Scientist: The target is UPF0146 protein MJ0688 from Methanocaldococcus jannaschii: MNVKIIVEFIKKFAEENNCKKIAEIGIGFKFDVARELSKYFDLIAIDINEKAIEKAKLLGLNAYKDDLFNPNISLYKNIDLIYSIRPPRDLQPYILDLSKKVNANLIIRPLLNEMPIKELKLKNYKGEVFYIKEKQI

The starting nanobody, numbered sequentially along its chain, is: QVQLVESGGGLVQAGGSLRLSCAASGFTFSSYVMGWYRQAPGKQRELVAAIWSGGETIYADFVEGRFTISRGNAKNTVYLQMNSLSVEDTAVYYCAEETHTEGYDDTYYWGQGTQVTVSS

Folding the sequences together gives this model.
């Protein structure tokens, strides 16, 4: 996983779409992307794993526990961009649904062996593959 | 051990067609996702198309309906039918297979590549 290229793509996309508040869903224990992006955006980190959230807070991230199968929508109020790096396959439809409910832009960077949701557009960027949805204006 | 061998490349005039083949061995072909990638001189490798074991497909935007990925599970072969070729399609085309890895690491198996050259 190329952290530098992933940060670069998300930052470029967020700037092009005038995003100020962003959310990483399913951060787990991989904090490098969020820590870099938090230098440029108002970022929240989301996971269901309490220990992942505790570690994220120790590293200075604004992190919250949430279950995307039954999300607390108020956590995502005014979020301009939701992104998720290698989310579990079962979670992708729920992430998409959340992005629609809060009218946020969406970036998913899945494993290639996971079938993408058909609603998402494929983008090649410097050897990496991303799946995106722009919010409705 | 996974082995991927591409064939079917060559020189073709703009507007022409080529059919690429990728012979795969060393694994259960029907259980994996297969992709075609390309790399032009001075550019980074990019995904062209992918096909899953269930037959679902995706295509990069630049394909614009001109290419079709397919698989022949009985032959352990993945194909890329390329129609309406333009000079911008000139590249080395690679067949690739991604295997499941535990955790967050991506593991790709790549062929040697086959050259596609489109002349005006």
């Amino acid at each position: 996983m190329n952290v530098k290229i992933i940060v670069e793509f998300i930052k470029k996309f967020a700037e092009e779409n005038n995003c100020k508040k962003i959310a990483e869903i399913g951060i787990g224990f991989k904090f490098d992307v969020a820590r870099e992006l938090s230098k440029y955006f108002d970022l929240i980190a989301i996971d269901i794993n309490e220990k992942a959230i505790e570690k994220a807070k120790l590293l200075g991230l604004n992190a919250y526990k949430d279950d995307l199968f039954n999300p607390n929508i108020s956590l995502y109020k005014n979020i301009d961009l939701i992104y998720s790096i290698r989310p579990p396959r079962d979670l992708q439809p729920y992430i998409l649904d959340l992005s629609k409910k809060v009218n946020a832009n969406l970036i998913i960077r899945p494993l290639l062996n996971e079938m993408p949701i058909k609603e998402l557009k494929l983008k090649n960027y410097k050897g990496e593959v991303f799946y995106i949805k722009e919010k409705q204006i | 051990q996974v082995q991927l061998v591409e064939s079917g490349g060559g020189l073709v005039q703009a507007g022409g067609s080529l059919r690429l083949s990728c012979a795969a061995s060393g694994f259960t072909f029907s259980s994996y996702v297969m992709g075609w990638y390309r790399q032009a001189p001075g550019k980074q490798r990019e995904l062209v198309a992918a096909i899953w074991s269930g037959g679902e497909t995706i295509y990069a935007d630049f394909v614009e309906g001109r290419f079709t990925i397919s698989r022949g599970n009985a032959k352990n072969t993945v194909y890329l039918q390329m129609n309406s070729l333009s000079v911008e399609d000139t590249a080395v085309y690679y067949c690739a297979e991604e295997t499941h890895t535990e955790g967050y690491d991506d593991t790709y198996y790549w062929g040697q590549g086959t050259q596609v050259t489109v002349s005006s």

Colleague: All structures and binding effects here come from computed models of the complex, not from measurements.

Scientist: The first design changes binder Val33 to Gln in CDR1 and Tyr59 to Val in CDR2. Val33 rests against target Leu112 and Asn113, while Tyr59 grazes target Leu122. What happens?

Colleague: The modelled interaction gets weaker, with no reliable binding arrangement. Glutamine may be too long for that spot, but either replacement could be responsible.

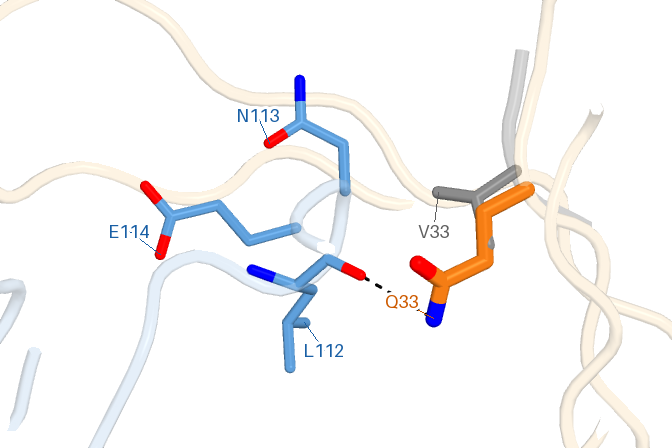
Binder Val33 to Gln near target Leu112, Asn113 and Glu114, with the old side chain gray, the new one orange and target residues blue. Each close-up shows one of several predicted models, with close polar atoms joined by dashes; the text goes by what most predictions agree on, which may be fewer bonds.

Scientist: What about binder Val33 to Thr with Tyr104 to Trp? In CDR3, Tyr104 touches target Lys30, and its backbone hydrogen-bonds to target Arg86.

Colleague: The pair is predicted to be damaging. The binder's placement is uncertain, so contacts cannot tell us why.

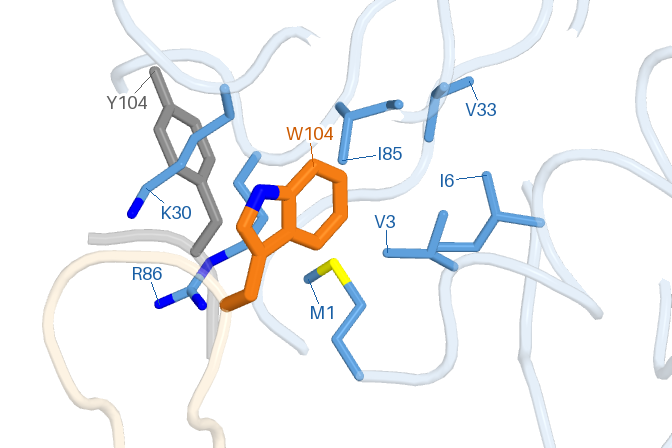
Binder Tyr104 to Trp near target Lys30, Ile85 and Arg86, with the old binder overlaid on the new pose.

Scientist: And binder Trp52 to Ile with Tyr104 to Lys? Trp52, in CDR2, lies along the target loop from Asn113 to Pro116 and hydrogen-bonds to Asn113's backbone.

Colleague: Predicted binding weakens, and no dependable complex emerges. Losing aromatic surface at either position could be the cause.

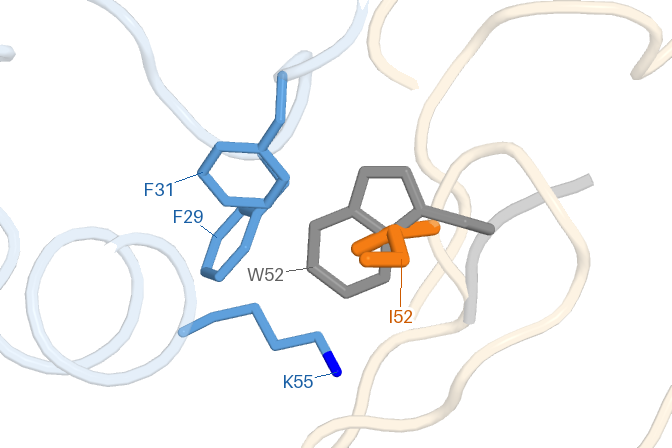
Binder Trp52 to Ile near target Phe29, Phe31 and Lys55, with the old binder overlaid on the new pose.

Scientist: Suppose two binder residues facing target Asn113 change together: Val33 to Ala and Trp52 to Tyr.

Colleague: The modelled interaction gets stronger, and this design becomes the parent, the basis for further replacements. Ala33 keeps both of valine's contacts and adds a hydrogen bond from its backbone to target Asn113. Tyr52 loses tryptophan's hydrogen bond but covers the same stretch, and binder Glu98 now reaches target Leu111. Smaller side chains may let the loops fit more closely, though neither replacement can be credited alone.

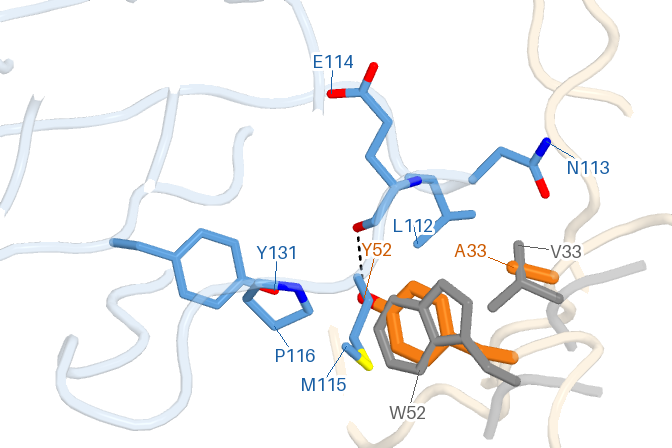
Binder Trp52 to Tyr and Val33 to Ala beside target Leu112 through Pro116 and Tyr131.

Scientist: From that parent, what do Tyr52 to Trp and Glu56 to Met do? Both sit in CDR2, where Glu56 joins Tyr52 against target Met115.

Colleague: They are predicted to be severely damaging, leaving no trustworthy pose. The starting design accommodates Trp52, which casts suspicion on Met56, but its effect is not isolated.

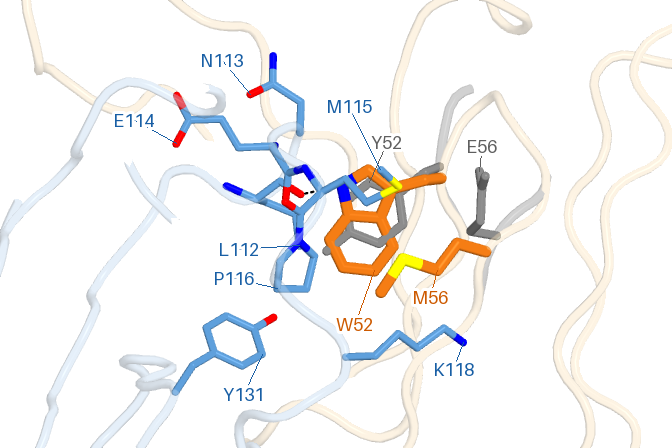
Binder Tyr52 to Trp and Glu56 to Met near target Met115, Pro116 and Lys118.

Scientist: How about binder Tyr52 to Phe alone, removing the hydroxyl from the ring that covers target Asn113 through Pro116?

Colleague: That gives a weaker modelled interaction. The ring loses target Pro116, and binder Asp61 loses its salt bridge to target Lys121, although binder Glu98 gains a hydrogen bond to the backbone of target Asn113. The hydroxyl may help position the ring.

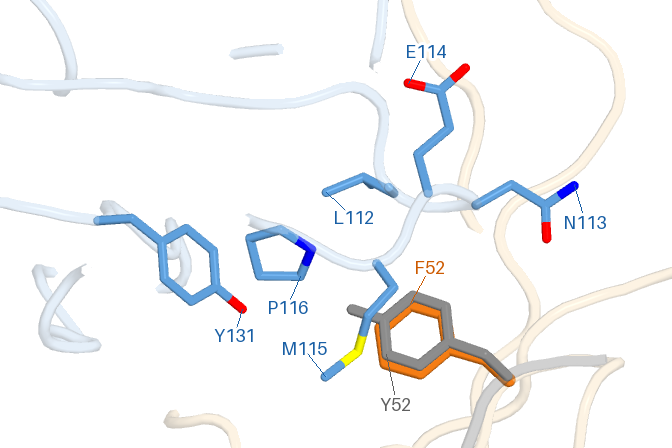
Binder Tyr52 to Phe beside target Asn113 through Pro116 and Tyr131.

Scientist: Next come binder Ala33 to Thr and Tyr52 to Trp. Between them, the parent's residues touch target Leu112 through Pro116.

Colleague: Predicted binding falls sharply, and the binder has no well-defined placement. Enlarging both side chains plausibly spoils the fit against that loop.

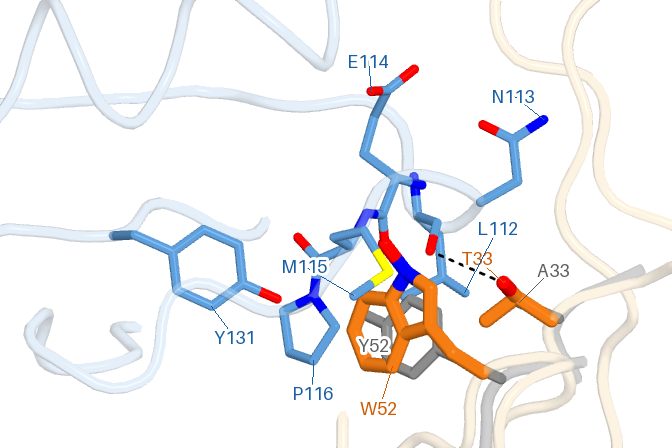
Binder Tyr52 to Trp and Ala33 to Thr beside target Leu112 through Pro116.

Scientist: Binder Tyr32, in CDR1, only brushes target Asn113. What does Tyr32 to His do?

Colleague: It is predicted to be tolerated, with essentially no change, so the parent stays. Histidine is just as peripheral, which probably explains this. Nearby, binder Glu98 shifts its hydrogen bond from the backbone of target Leu112 to that of Asn113.

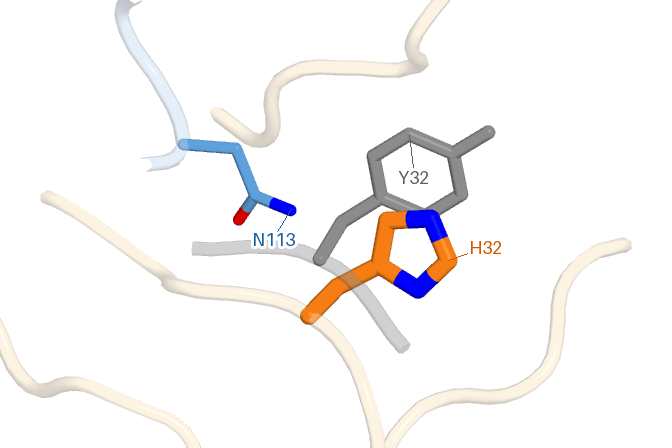
Binder Tyr32 to His beside target Asn113.

Scientist: In the binder's CDR3, consider Glu97 to Thr and His100 to Tyr. Glu97 has no consistent target partner, and His100 just skims target Leu111.

Colleague: The modelled interaction gets slightly stronger, and both replacements enter the parent. Thr97 lightly touches target Leu112, while Tyr100 makes no persistent contact, so the contacts do not explain the small gain.

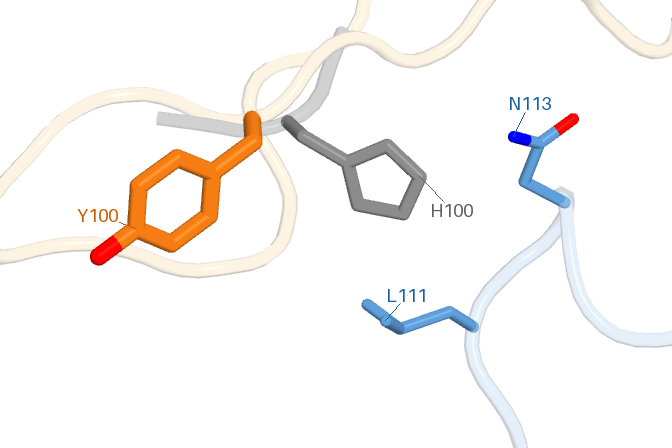
Binder His100 to Tyr near target Leu111 and Asn113.

Scientist: Binder Ile58, in CDR2, sits against target Pro116 and Tyr131. How does Ile58 to Tyr fare?

Colleague: It is predicted to be highly damaging, with no convincing arrangement of the complex. A rigid ring tipped with a hydroxyl may be hard to accommodate there.

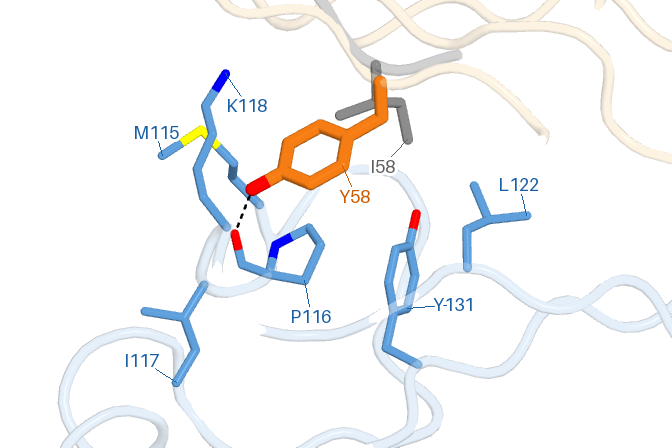
Binder Ile58 to Tyr near target Pro116, Lys118 and Tyr131.

Scientist: What about binder Ala33 to Ser with Tyr100 to His? In this parent, Ala33 touches target Asn113 and hydrogen-bonds to it through its own backbone, while Tyr100 has no regular partner.

Colleague: The interaction is modelled as weaker. Ser33 hydrogen-bonds to the backbones of target Leu112 and Asn113, and His100 meets target Leu111. However, binder Glu98 loses its bond to target Leu112, binder Tyr108 loses contact with that leucine, and binder Asp106 loses its salt bridge to target Arg109. Serine may compete with Glu98 for the same backbone, though the histidine could also contribute.

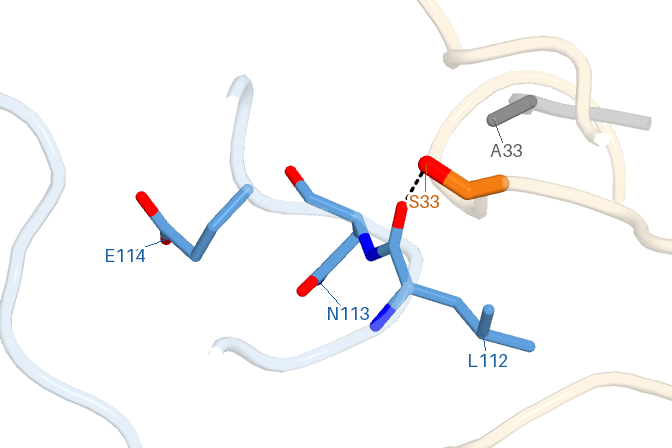
Binder Ala33 to Ser beside target Leu112, Asn113 and Glu114.

Scientist: Back beside target Pro116 and Tyr131, what happens with binder Ile58 to Phe?

Colleague: Predicted binding is about level, and the parent is kept. Phe58 retains both contacts and adds target Met115 and Lys118, but binder Glu98 and Tyr108 lose packing against target Leu112, perhaps cancelling the benefit. Since this ring fits, tyrosine's difficulty probably lies in its hydroxyl.

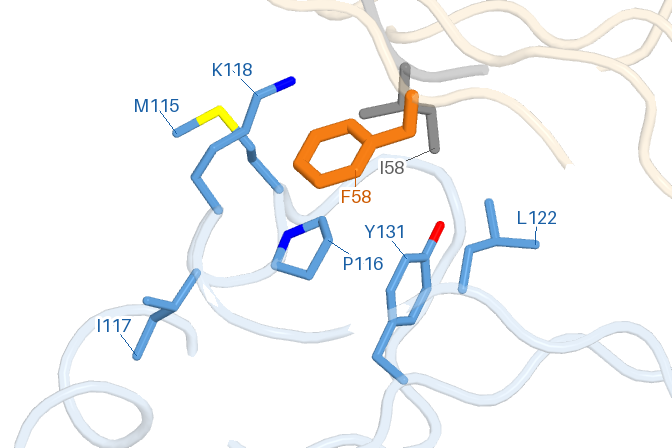
Binder Ile58 to Phe near target Met115, Pro116, Lys118 and Tyr131.

Scientist: And binder Ile58 to Arg, at that same contact with target Pro116 and Tyr131?

Colleague: The modelled interaction gets much stronger, making this the new parent. Arg58 lies against target Pro116 and Lys118 and hydrogen-bonds to the proline's backbone. Its flexible chain probably preserves nonpolar contact while bringing a donor to the carbonyl, something a rigid tyrosine may not manage. In the binder framework, Leu47 gains contact with target Leu122 and Asp61 forms a salt bridge with target Lys123. Binder Glu98 moves its hydrogen bond to target Asn113, and binder Asp106 gives up its salt bridge.

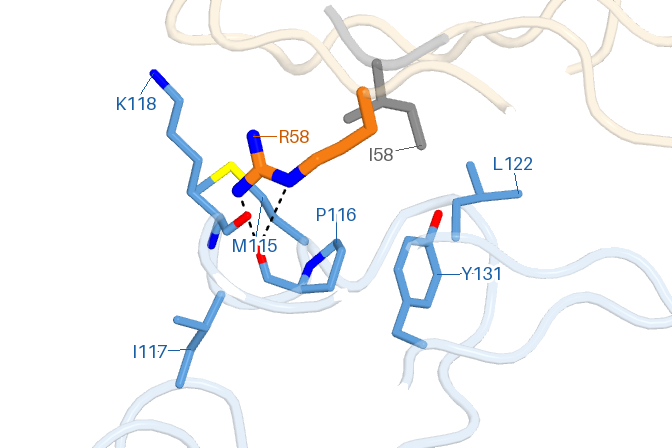
Binder Ile58 to Arg near target Pro116, Lys118 and Tyr131.

Scientist: What follows from binder Glu56 to Met with Asp106 to Ile? Glu56 touches target Met115, while Asp106, in CDR3, now lacks a stable partner.

Colleague: The combination is predicted to be very damaging, and the pose becomes unreliable. Both designs containing Met56 fare badly, suggesting that glutamate matters, perhaps for its charge near target Lys118, its salt-bridge partner in the starting design. Each carries a second replacement, however.

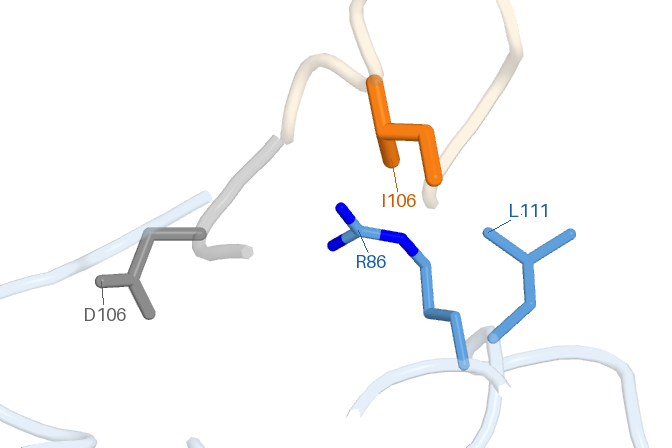
Binder Asp106 to Ile near target Arg86 and Leu111, with the old binder overlaid on the new pose.

Scientist: Which design ranks highest overall?

Colleague: The one carrying Val33 to Ala, Trp52 to Tyr, Ile58 to Arg, Glu97 to Thr and His100 to Tyr. Its interface is confidently modelled, and its predicted interaction is far stronger than the starting design's. Its sequence is: QVQLVESGGGLVQAGGSLRLSCAASGFTFSSYAMGWYRQAPGKQRELVAAIYSGGETRYADFVEGRFTISRGNAKNTVYLQMNSLSVEDTAVYYCATETYTEGYDDTYYWGQGTQVTVSS

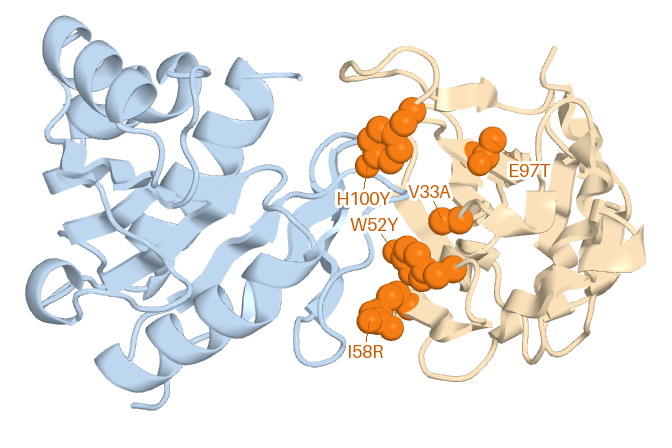
The whole final complex, with the target pale blue, the binder pale orange and side chains that differ from the start as orange spheres.

Scientist: So what does this target want from a binder?

Colleague: The predictions favor a close fit along the target loop from Leu111 to Lys118, with hydrogen bonds to its backbone. On the binder, that means a small alanine at 33 paired with tyrosine at 52, and above all arginine at 58, reaching target Pro116. Binder Glu56 rests on target Met115, while Glu98 and Tyr108 bond to the loop's backbone.

Other contacts support the model, though no replacement tests them. The binder's nonpolar Leu47 meets target Leu122 and Val129, its acidic Asp61 pairs with target Lys123, and its Asp105 pairs with target Lys30 and Arg86.

The predictions disfavor phenylalanine at binder position 52 and tyrosine at 58. Less certainly, because the evidence comes from paired replacements, they also argue against glutamine, threonine or serine at 33, isoleucine at 52, methionine at 56, and tryptophan or lysine at 104.